Researcher: The target is a PIN domain nuclease from a Spirosomataceae toxin-antitoxin system: MAYLLDTHVVLWALDEENRLSEKSKSIISDPNSPCSVSIISFFEIAIKKKIGKLELSKSISEYIQELERIGITILPISDTALNCYEIIPYISGHGDPFDRLILATAMSESLVVISADEKFEKYKDIVKILW

The starting design is an 88-residue minibinder: QDFDFDDDDDDEYQAERYGFAEEELEEIVGPEDPEQLAKLRAAVEEWRRLIARRGAKKEDIREARERYYLELFRAMKQLQRVLLEALQ

Structure prediction before any mutation:
């Protein structure tokens, strides 16, 4: 079973581990559970920091170094993920494009998304969501 | 349903967040591919034009938004190798 962390779960895993569910904490801390994050999460972090919607305790490069140290793989944006983005249905009220690309990435790579975001539950018919 | 009622607000709100000006687009995707940058500028300008046009259909605004987002992600995909090398 391979996992894709959404952007907030990545930040919580590094900064605020107490905000993780017991299940997600167990998966992320298990060296036998392959966990990844999309590089699109770092584009999202940079943009949301710029518009004042995200506060960071570390630089983006520091976050990336910590992820590499604990063995979380950073996935590139792929053509197959972009093709999946085109076909993921629009669900009213869920216009955040980065969340939808994270879902598309999980679909294209057959990954289980780890996310506490209730908006992701509306996509559970096309991607497995765990929290 | 509340989310359906908010579609117009979502479009204007998203355009404020992600409808980047030319200078911001160059910072995000770099100037190295002027054809890609031109496509991206054209896509965001079409989306903003439809948001501003009285009587534009919500489906047309949504299609323009999604085309712009897809072009933005394509541009980020082109940049990502340079970004990953710079972070090493």
């Amino acid at each position: 079973m391979a996992y894709l962390l959404d952007t907030h779960v990545v930040l919580w895993a590094l900064d605020e581990e107490n905000r993780l569910s017991e299940k997600s904490k167990s998966i992320i801390s298990d060296p036998n559970s392959p966990c990844s994050v999309s590089i699109i999460s770092f584009f999202e972090i940079a943009i949301k920091k710029k518009i004042g919607k995200l506060e960071l305790s570390k630089s983006i490069s520091e976050y990336i170094q910590e992820l590499e140290r604990i063995g979380i793989t950073i996935l590139p944006i792929s053509d197959t993920a972009l093709n999946c983005y085109e076909i993921i249905p629009y669900i009213s009220g869920h216009g955040d494009p980065f969340d939808r690309l994270i879902l598309a990435t999980a679909m294209s790579e057959s990954l289980v998304v780890i996310s506490a975001d209730e908006k992701f539950e509306k996509y559970k018919d096309i991607v497995k969501i765990l929290w | 349903q509340d989310f359906d009622f908010d579609d117009d607000d979502d479009d204007e709100y998203q355009a404020e967040r992600y409808g980047f000006a030319e200078e911001e687009l160059e910072e995000i995707v770099g100037p190295e591919d002027p054809e890609q940058l031109a496509k991206l500028r054209a896509a965001v300008e079409e989306w903003r034009r439809l948001i501003a046009r009285r009587g534009a259909k919500k489906e047309d605004i949504r299609e323009a938004r999604e085309r712009y987002y897809l072009e933005l992600f394509r541009a980020m995909k082109q940049l990502q190798r340079v970004l990953l090398e710079a972070l090493q």

Where does it sit?

Modeller: All structures and binding changes here are computed predictions, not laboratory measurements. The binder's third helix lies across a hydrophobic surface formed by target I39, I40, F43, Y85, P97 and F98, making salt bridges to target D79, E86 and R100. Its first helix reaches target I47, K50 and D96, and an acidic loop meets target S92.

Researcher: The start is the current lead. What does F73W+K77E do?

Modeller: Computed binding goes down sharply. In the third helix, W73 keeps the phenylalanine's partners and adds target L82. E77 replaces a salt bridge to target D79 with neighbouring negative charges. Repulsion is a plausible cause, though the bulkier ring may contribute.

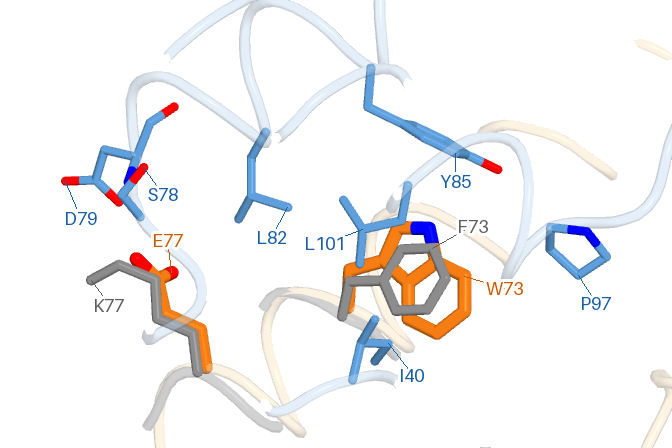
F73W+K77E, with old side chains gray, new ones orange and target residues, including I40, D79 and L82, blue. Here and below, any dashes link polar atoms that lie close in one sampled model; the discussion ignores those that don't recur across predictions.

Researcher: And Y13F+F73Y?

Modeller: This is expected to be a much weaker binder. Position 13, in the first helix, has no stable target contact either way. Y73 adds hydrogen bonds to the backbone of target P97 and F98, but the binder shifts and its Y18 loses a hydrogen bond to target D96. The largely hydrophobic pocket may accommodate a hydroxyl poorly, although neither change is isolated.

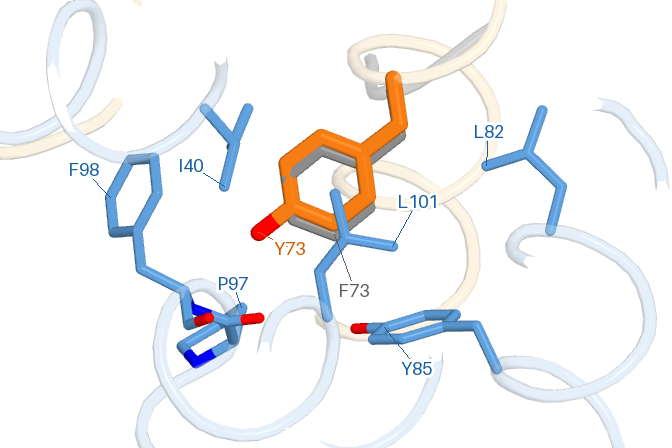
F73Y among target I40, Y85, P97 and F98.

Researcher: What about D4E in the loop?

Modeller: Computed binding is essentially unchanged, so the start remains the current lead. Aspartate only grazes target S92, and glutamate keeps the charge without finding a lasting partner.

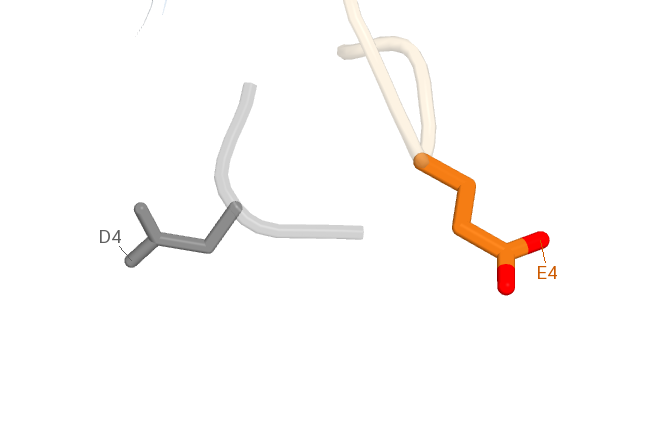
D4E, with the old binder overlaid on the new pose and no target residue close enough to draw.

Researcher: And D10P, further along?

Modeller: It is expected to reduce affinity. A faint contact with target G93 disappears, the binder moves, and its Y18 loses contact with target D96 and P97. Proline restricts the backbone, which may disturb how the nearby first helix sits.

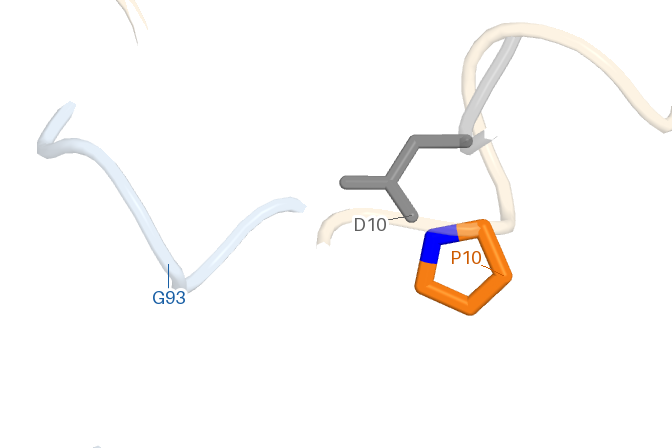
D10P beside target G93.

Researcher: How does F20V+L83F fare?

Modeller: Computed binding goes up, and this becomes the current lead. In the third helix, F83 keeps leucine's contacts with target I39 and F43 and adds F42 and A46. In the first helix, position 20 trades target I47 for I51, while binder E24 settles against both. The aromatic ring plausibly covers the hydrophobic patch better, but either change could be responsible.

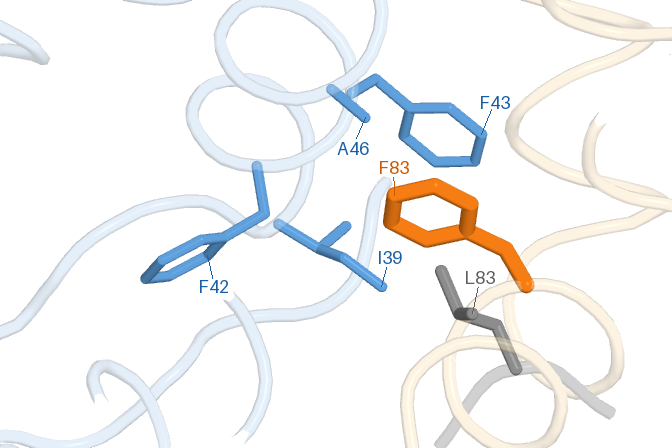
L83F with target I39, F42, F43 and A46.

Researcher: What happens with Y18V+M76F?

Modeller: The pair is expected to reduce affinity. In the first helix, valine loses the tyrosine's packing against target D96, P97 and F98. In the third, F76 keeps target F43 and exchanges F98 for I39, I40 and I77. The binder shifts, and this trial alone cannot separate the two effects.

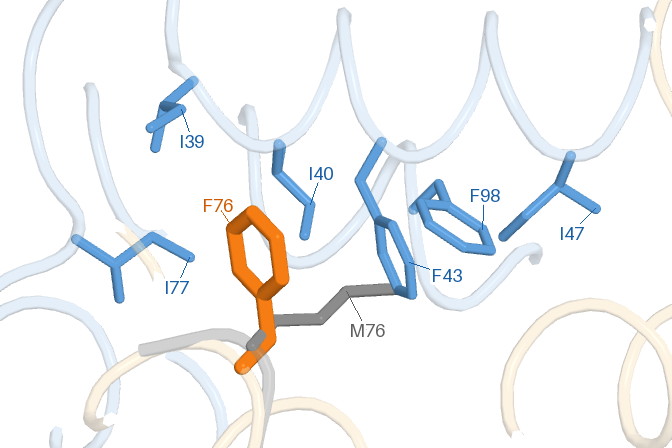
M76F among target I39, I40, F43, I77 and F98.

Researcher: And D8Y+Q14T?

Modeller: Computed binding goes down steeply. In the loop, Y8 still rests against target G95 but cannot replace aspartate's salt bridge to target K119. In the first helix, T14 loses a marginal contact with that same glycine. The lost charge pair may help explain why the binder moves.

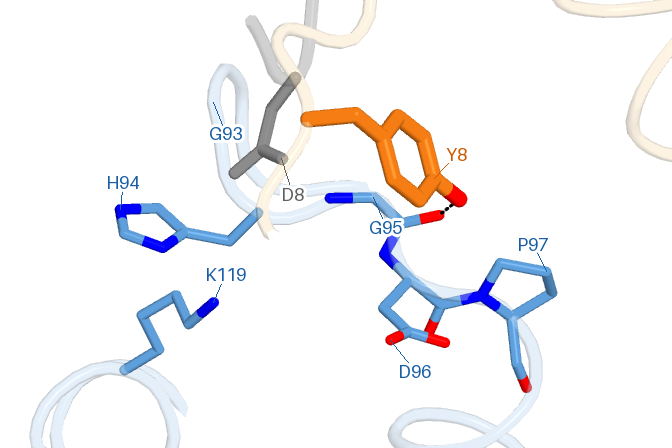
D8Y near target G95 and K119.

Researcher: What does I28A+M76V give?

Modeller: It is expected to be a far weaker binder. A28, in the first helix, loses a light touch on target A46. V76 keeps target F43 and swaps F98 for I40 and I77. Both side chains shrink, perhaps leaving the helices less supported, and binder Y18 and E24 lose contacts as the pose changes.

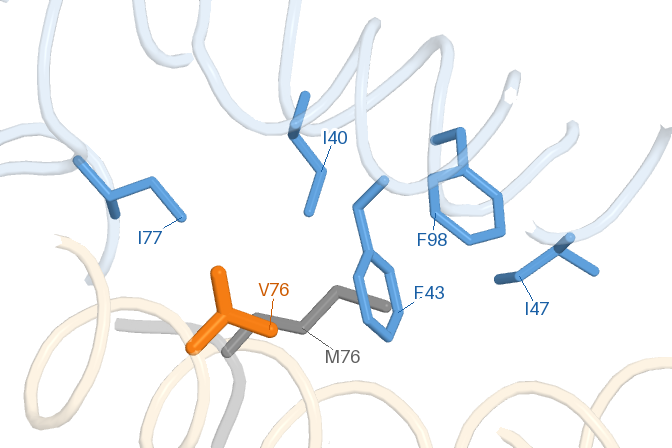
M76V with target I40, F43, I77 and F98.

Researcher: What about F5E?

Modeller: Computed binding holds level, and the change is not kept. The loop phenylalanine has no regular target partner, and glutamate merely brushes target K119 without forming a salt bridge.

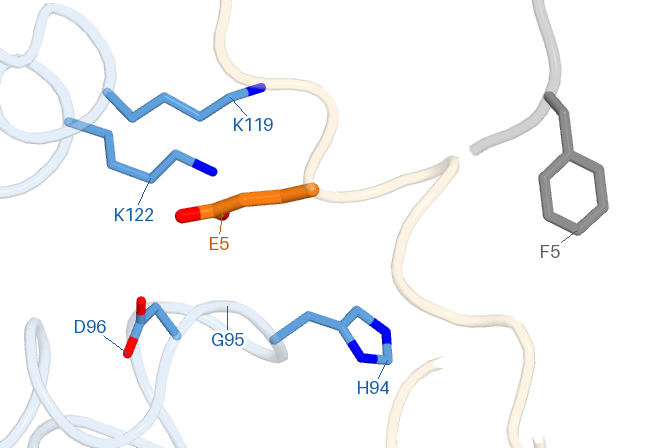
F5E near target H94, K119 and K122, with the old binder overlaid on the new pose.

Researcher: And Q14M+L70F?

Modeller: Expected affinity is about the same, so the current lead stays. M14, like glutamine, only skims target G95. In the third helix, F70 extends its packing from target E86 to L82 and Y85, but binder R74 loses its salt bridge to target E86. Gain and loss may cancel.

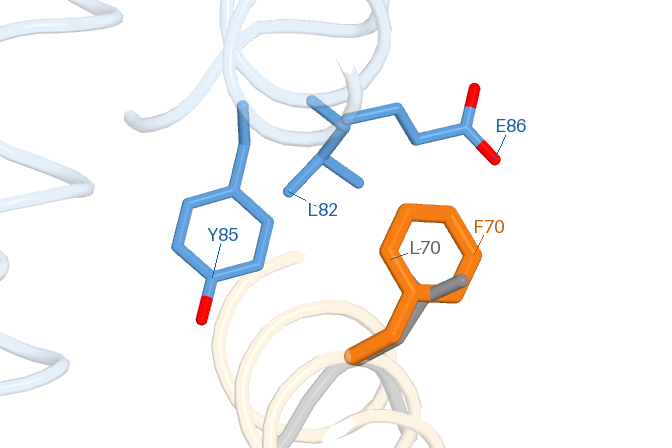
L70F beside target L82, Y85 and E86.

Researcher: How about Y18V+Y69M?

Modeller: These are expected to reduce affinity greatly. M69, in the third helix, keeps target P97 and adds F98, but V18 again loses the tyrosine's contacts and the binder shifts. Both trials containing Y18V suggest that valine is too short here.

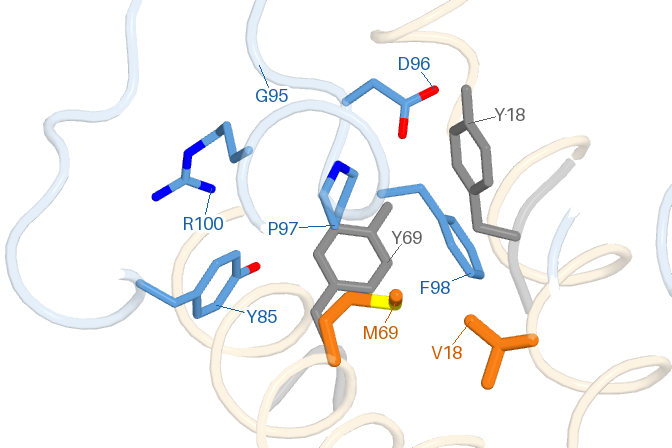
Y18V+Y69M around target D96, P97 and F98.

Researcher: What does M76F do alone?

Modeller: It is expected to enhance affinity, and it joins F20V+L83F in the current lead. Methionine touches target F43 and F98, whereas the ring lies against target I39, I40, F43 and I77, probably filling that hydrophobic surface better. Binder Y18 also regains its hydrogen bond to target D96. This points to Y18V as the liability in Y18V+M76F.

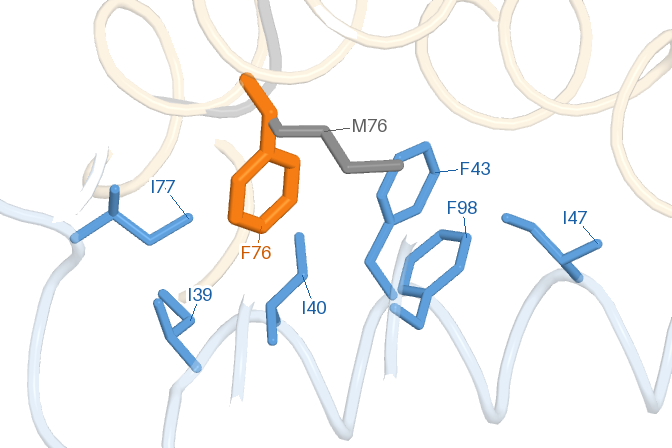
M76F alongside target I39, I40, F43 and I77.

Researcher: And R62L+Y69F, both in the third helix?

Modeller: Computed binding goes down. L62 reaches target Y90, where arginine has no stable contact in the current lead, and F69 keeps target P97. However, binder D8 loses its salt bridge to target K119, and binder D9 its hydrogen bonds to target Y90 and S92. Those loop losses may outweigh the new packing.

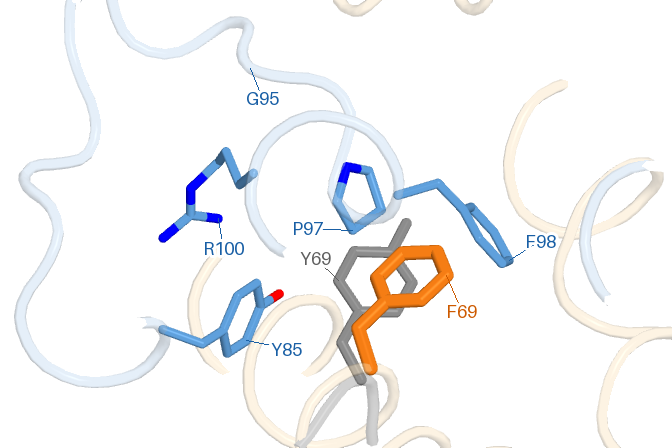
Y69F near target Y85, P97 and R100.

Researcher: What about A21G+Y69F?

Modeller: A much weaker binder is expected. G21 loses alanine's contact with target I47, and glycine may also loosen the first helix. F69 still meets target P97, but the binder moves and the same loop bonds break. Y69F is common to both trials, so the missing hydroxyl could matter too.

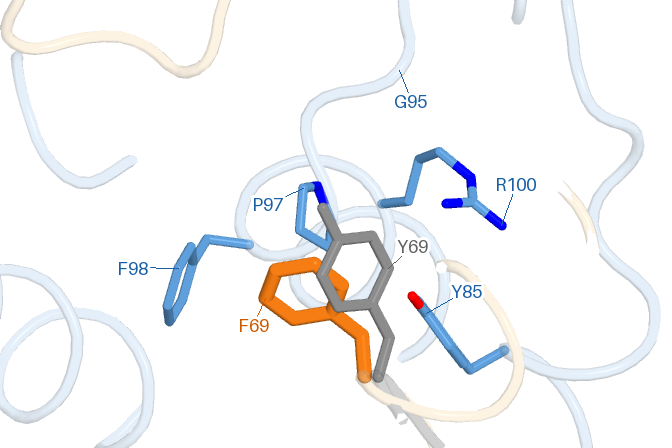
Y69F with target G95, P97 and F98.

Researcher: And V44Y in the second helix?

Modeller: Computed binding goes down a long way. Neither residue holds a target contact, yet the binder shifts and its E24 leaves target A46 and I47. Contacts at position 44 do not explain this.

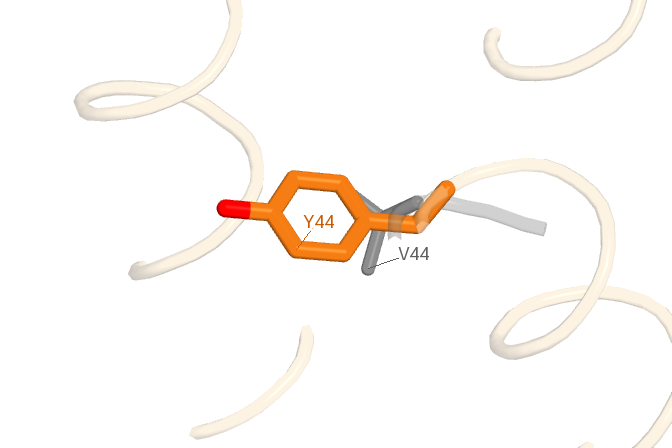
V44Y, with no target residue near enough to show.

Researcher: What does F5E do on the current lead?

Modeller: Expected affinity again hardly moves, and the change is left out. Glutamate only grazes target K119, while phenylalanine has no lasting contact to lose.

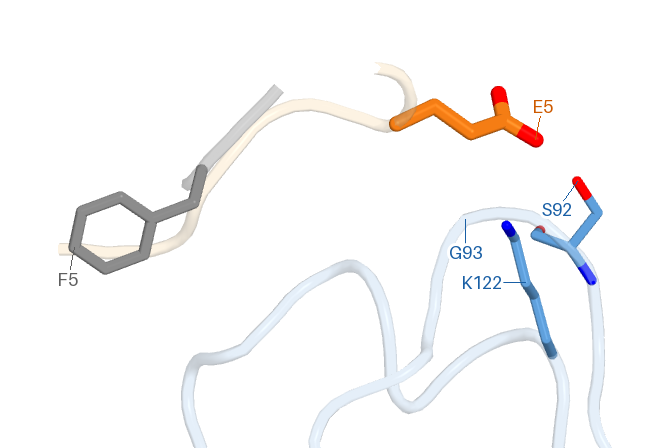
F5E near target S92, G93 and K122, with the old binder superimposed on the new pose.

Researcher: How does F83W fare?

Modeller: It is expected to reduce affinity substantially. Tryptophan touches the same target I39, F42 and F43, while binder D9 and Y18 lose hydrogen bonds elsewhere. The larger ring finds no new partner and may be too bulky to sit as phenylalanine does.

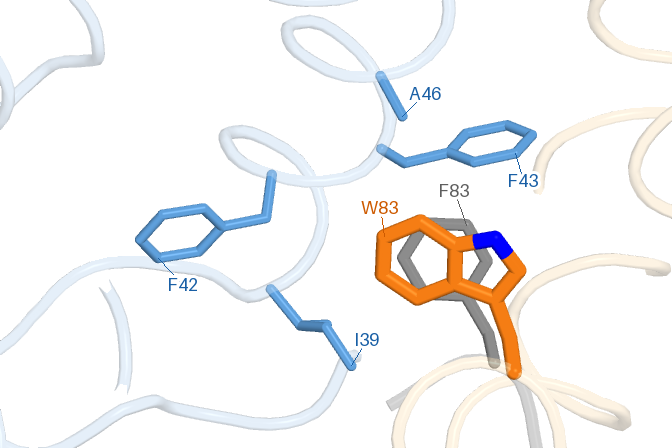
F83W against target I39, F42, F43 and A46.

Researcher: And F5Q?

Modeller: Computed binding stays about level, so it is not carried forward. Neither side chain engages the target consistently. Binder D8 loses its salt bridge to target K119, and binder D9 its hydrogen bond to target Y90, suggesting that those bonds alone do not explain the earlier declines.

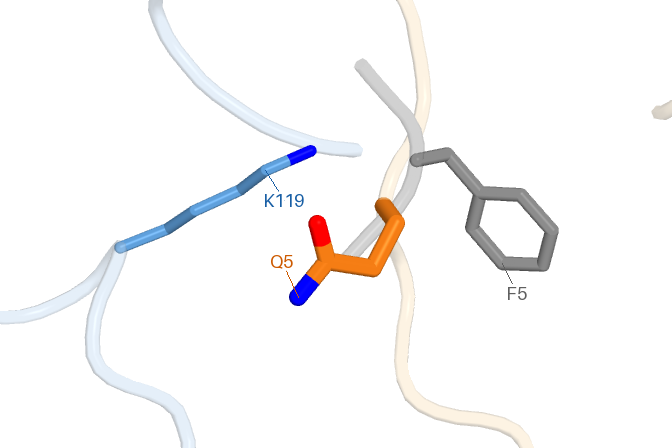
F5Q near target K119.

Researcher: What about Y18Q?

Modeller: This is expected to be a far weaker binder. Tyrosine hydrogen-bonds to target D96 and lies against P97 and F98, whereas glutamine just brushes target K53 and the binder repositions. A polar group without the ring's reach and surface appears insufficient.

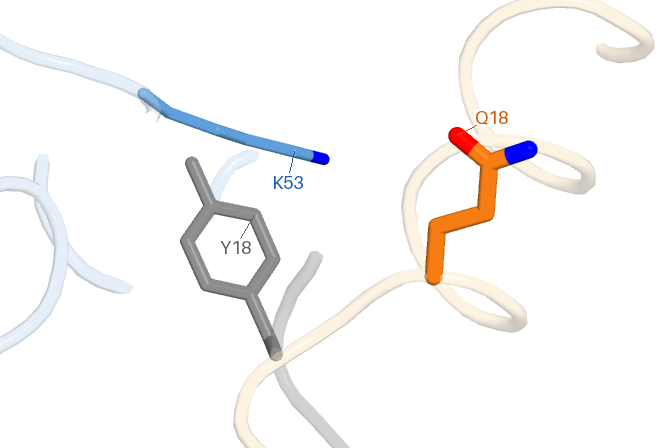
Y18Q near target K53, with the old binder overlaid on the new pose.

Researcher: Which design comes out best overall?

Modeller: The one carrying F20V+M76F+L83F, expected to be a much stronger binder than the start: QDFDFDDDDDDEYQAERYGVAEEELEEIVGPEDPEQLAKLRAAVEEWRRLIARRGAKKEDIREARERYYLELFRAFKQLQRVFLEALQ

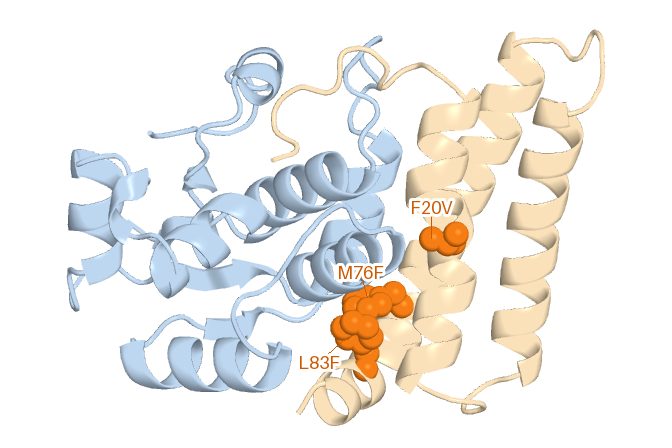
The final complex, with the target pale blue, the binder pale orange and the side chains of F20V+M76F+L83F as orange spheres.

Researcher: So what does this target want from a binder?

Modeller: The predictions favor phenylalanines at binder positions 73, 76 and 83, covering the hydrophobic surface around target I39, I40, F42, F43 and F98. Only F76 has its gain isolated. They also favor binder Y18, with its ring against target P97 and F98 and a hydrogen bond to D96. Around this core, the best model pairs binder K77 with target D79, binder E66 with target R100, binder R74 with target E86, and binder E24 and E27 with target K50.

On the binder, the predictions disfavor valine or glutamine at 18, tryptophan at 83 and tyrosine at 44, as well as proline at 10. Paired changes also caution, less conclusively, against enlarging F73, reversing the charge at 77, replacing D8 or Y69, or shrinking residues 21, 28 and 76. Loop positions 4 and 5 tolerate the changes tried, with no predicted gain.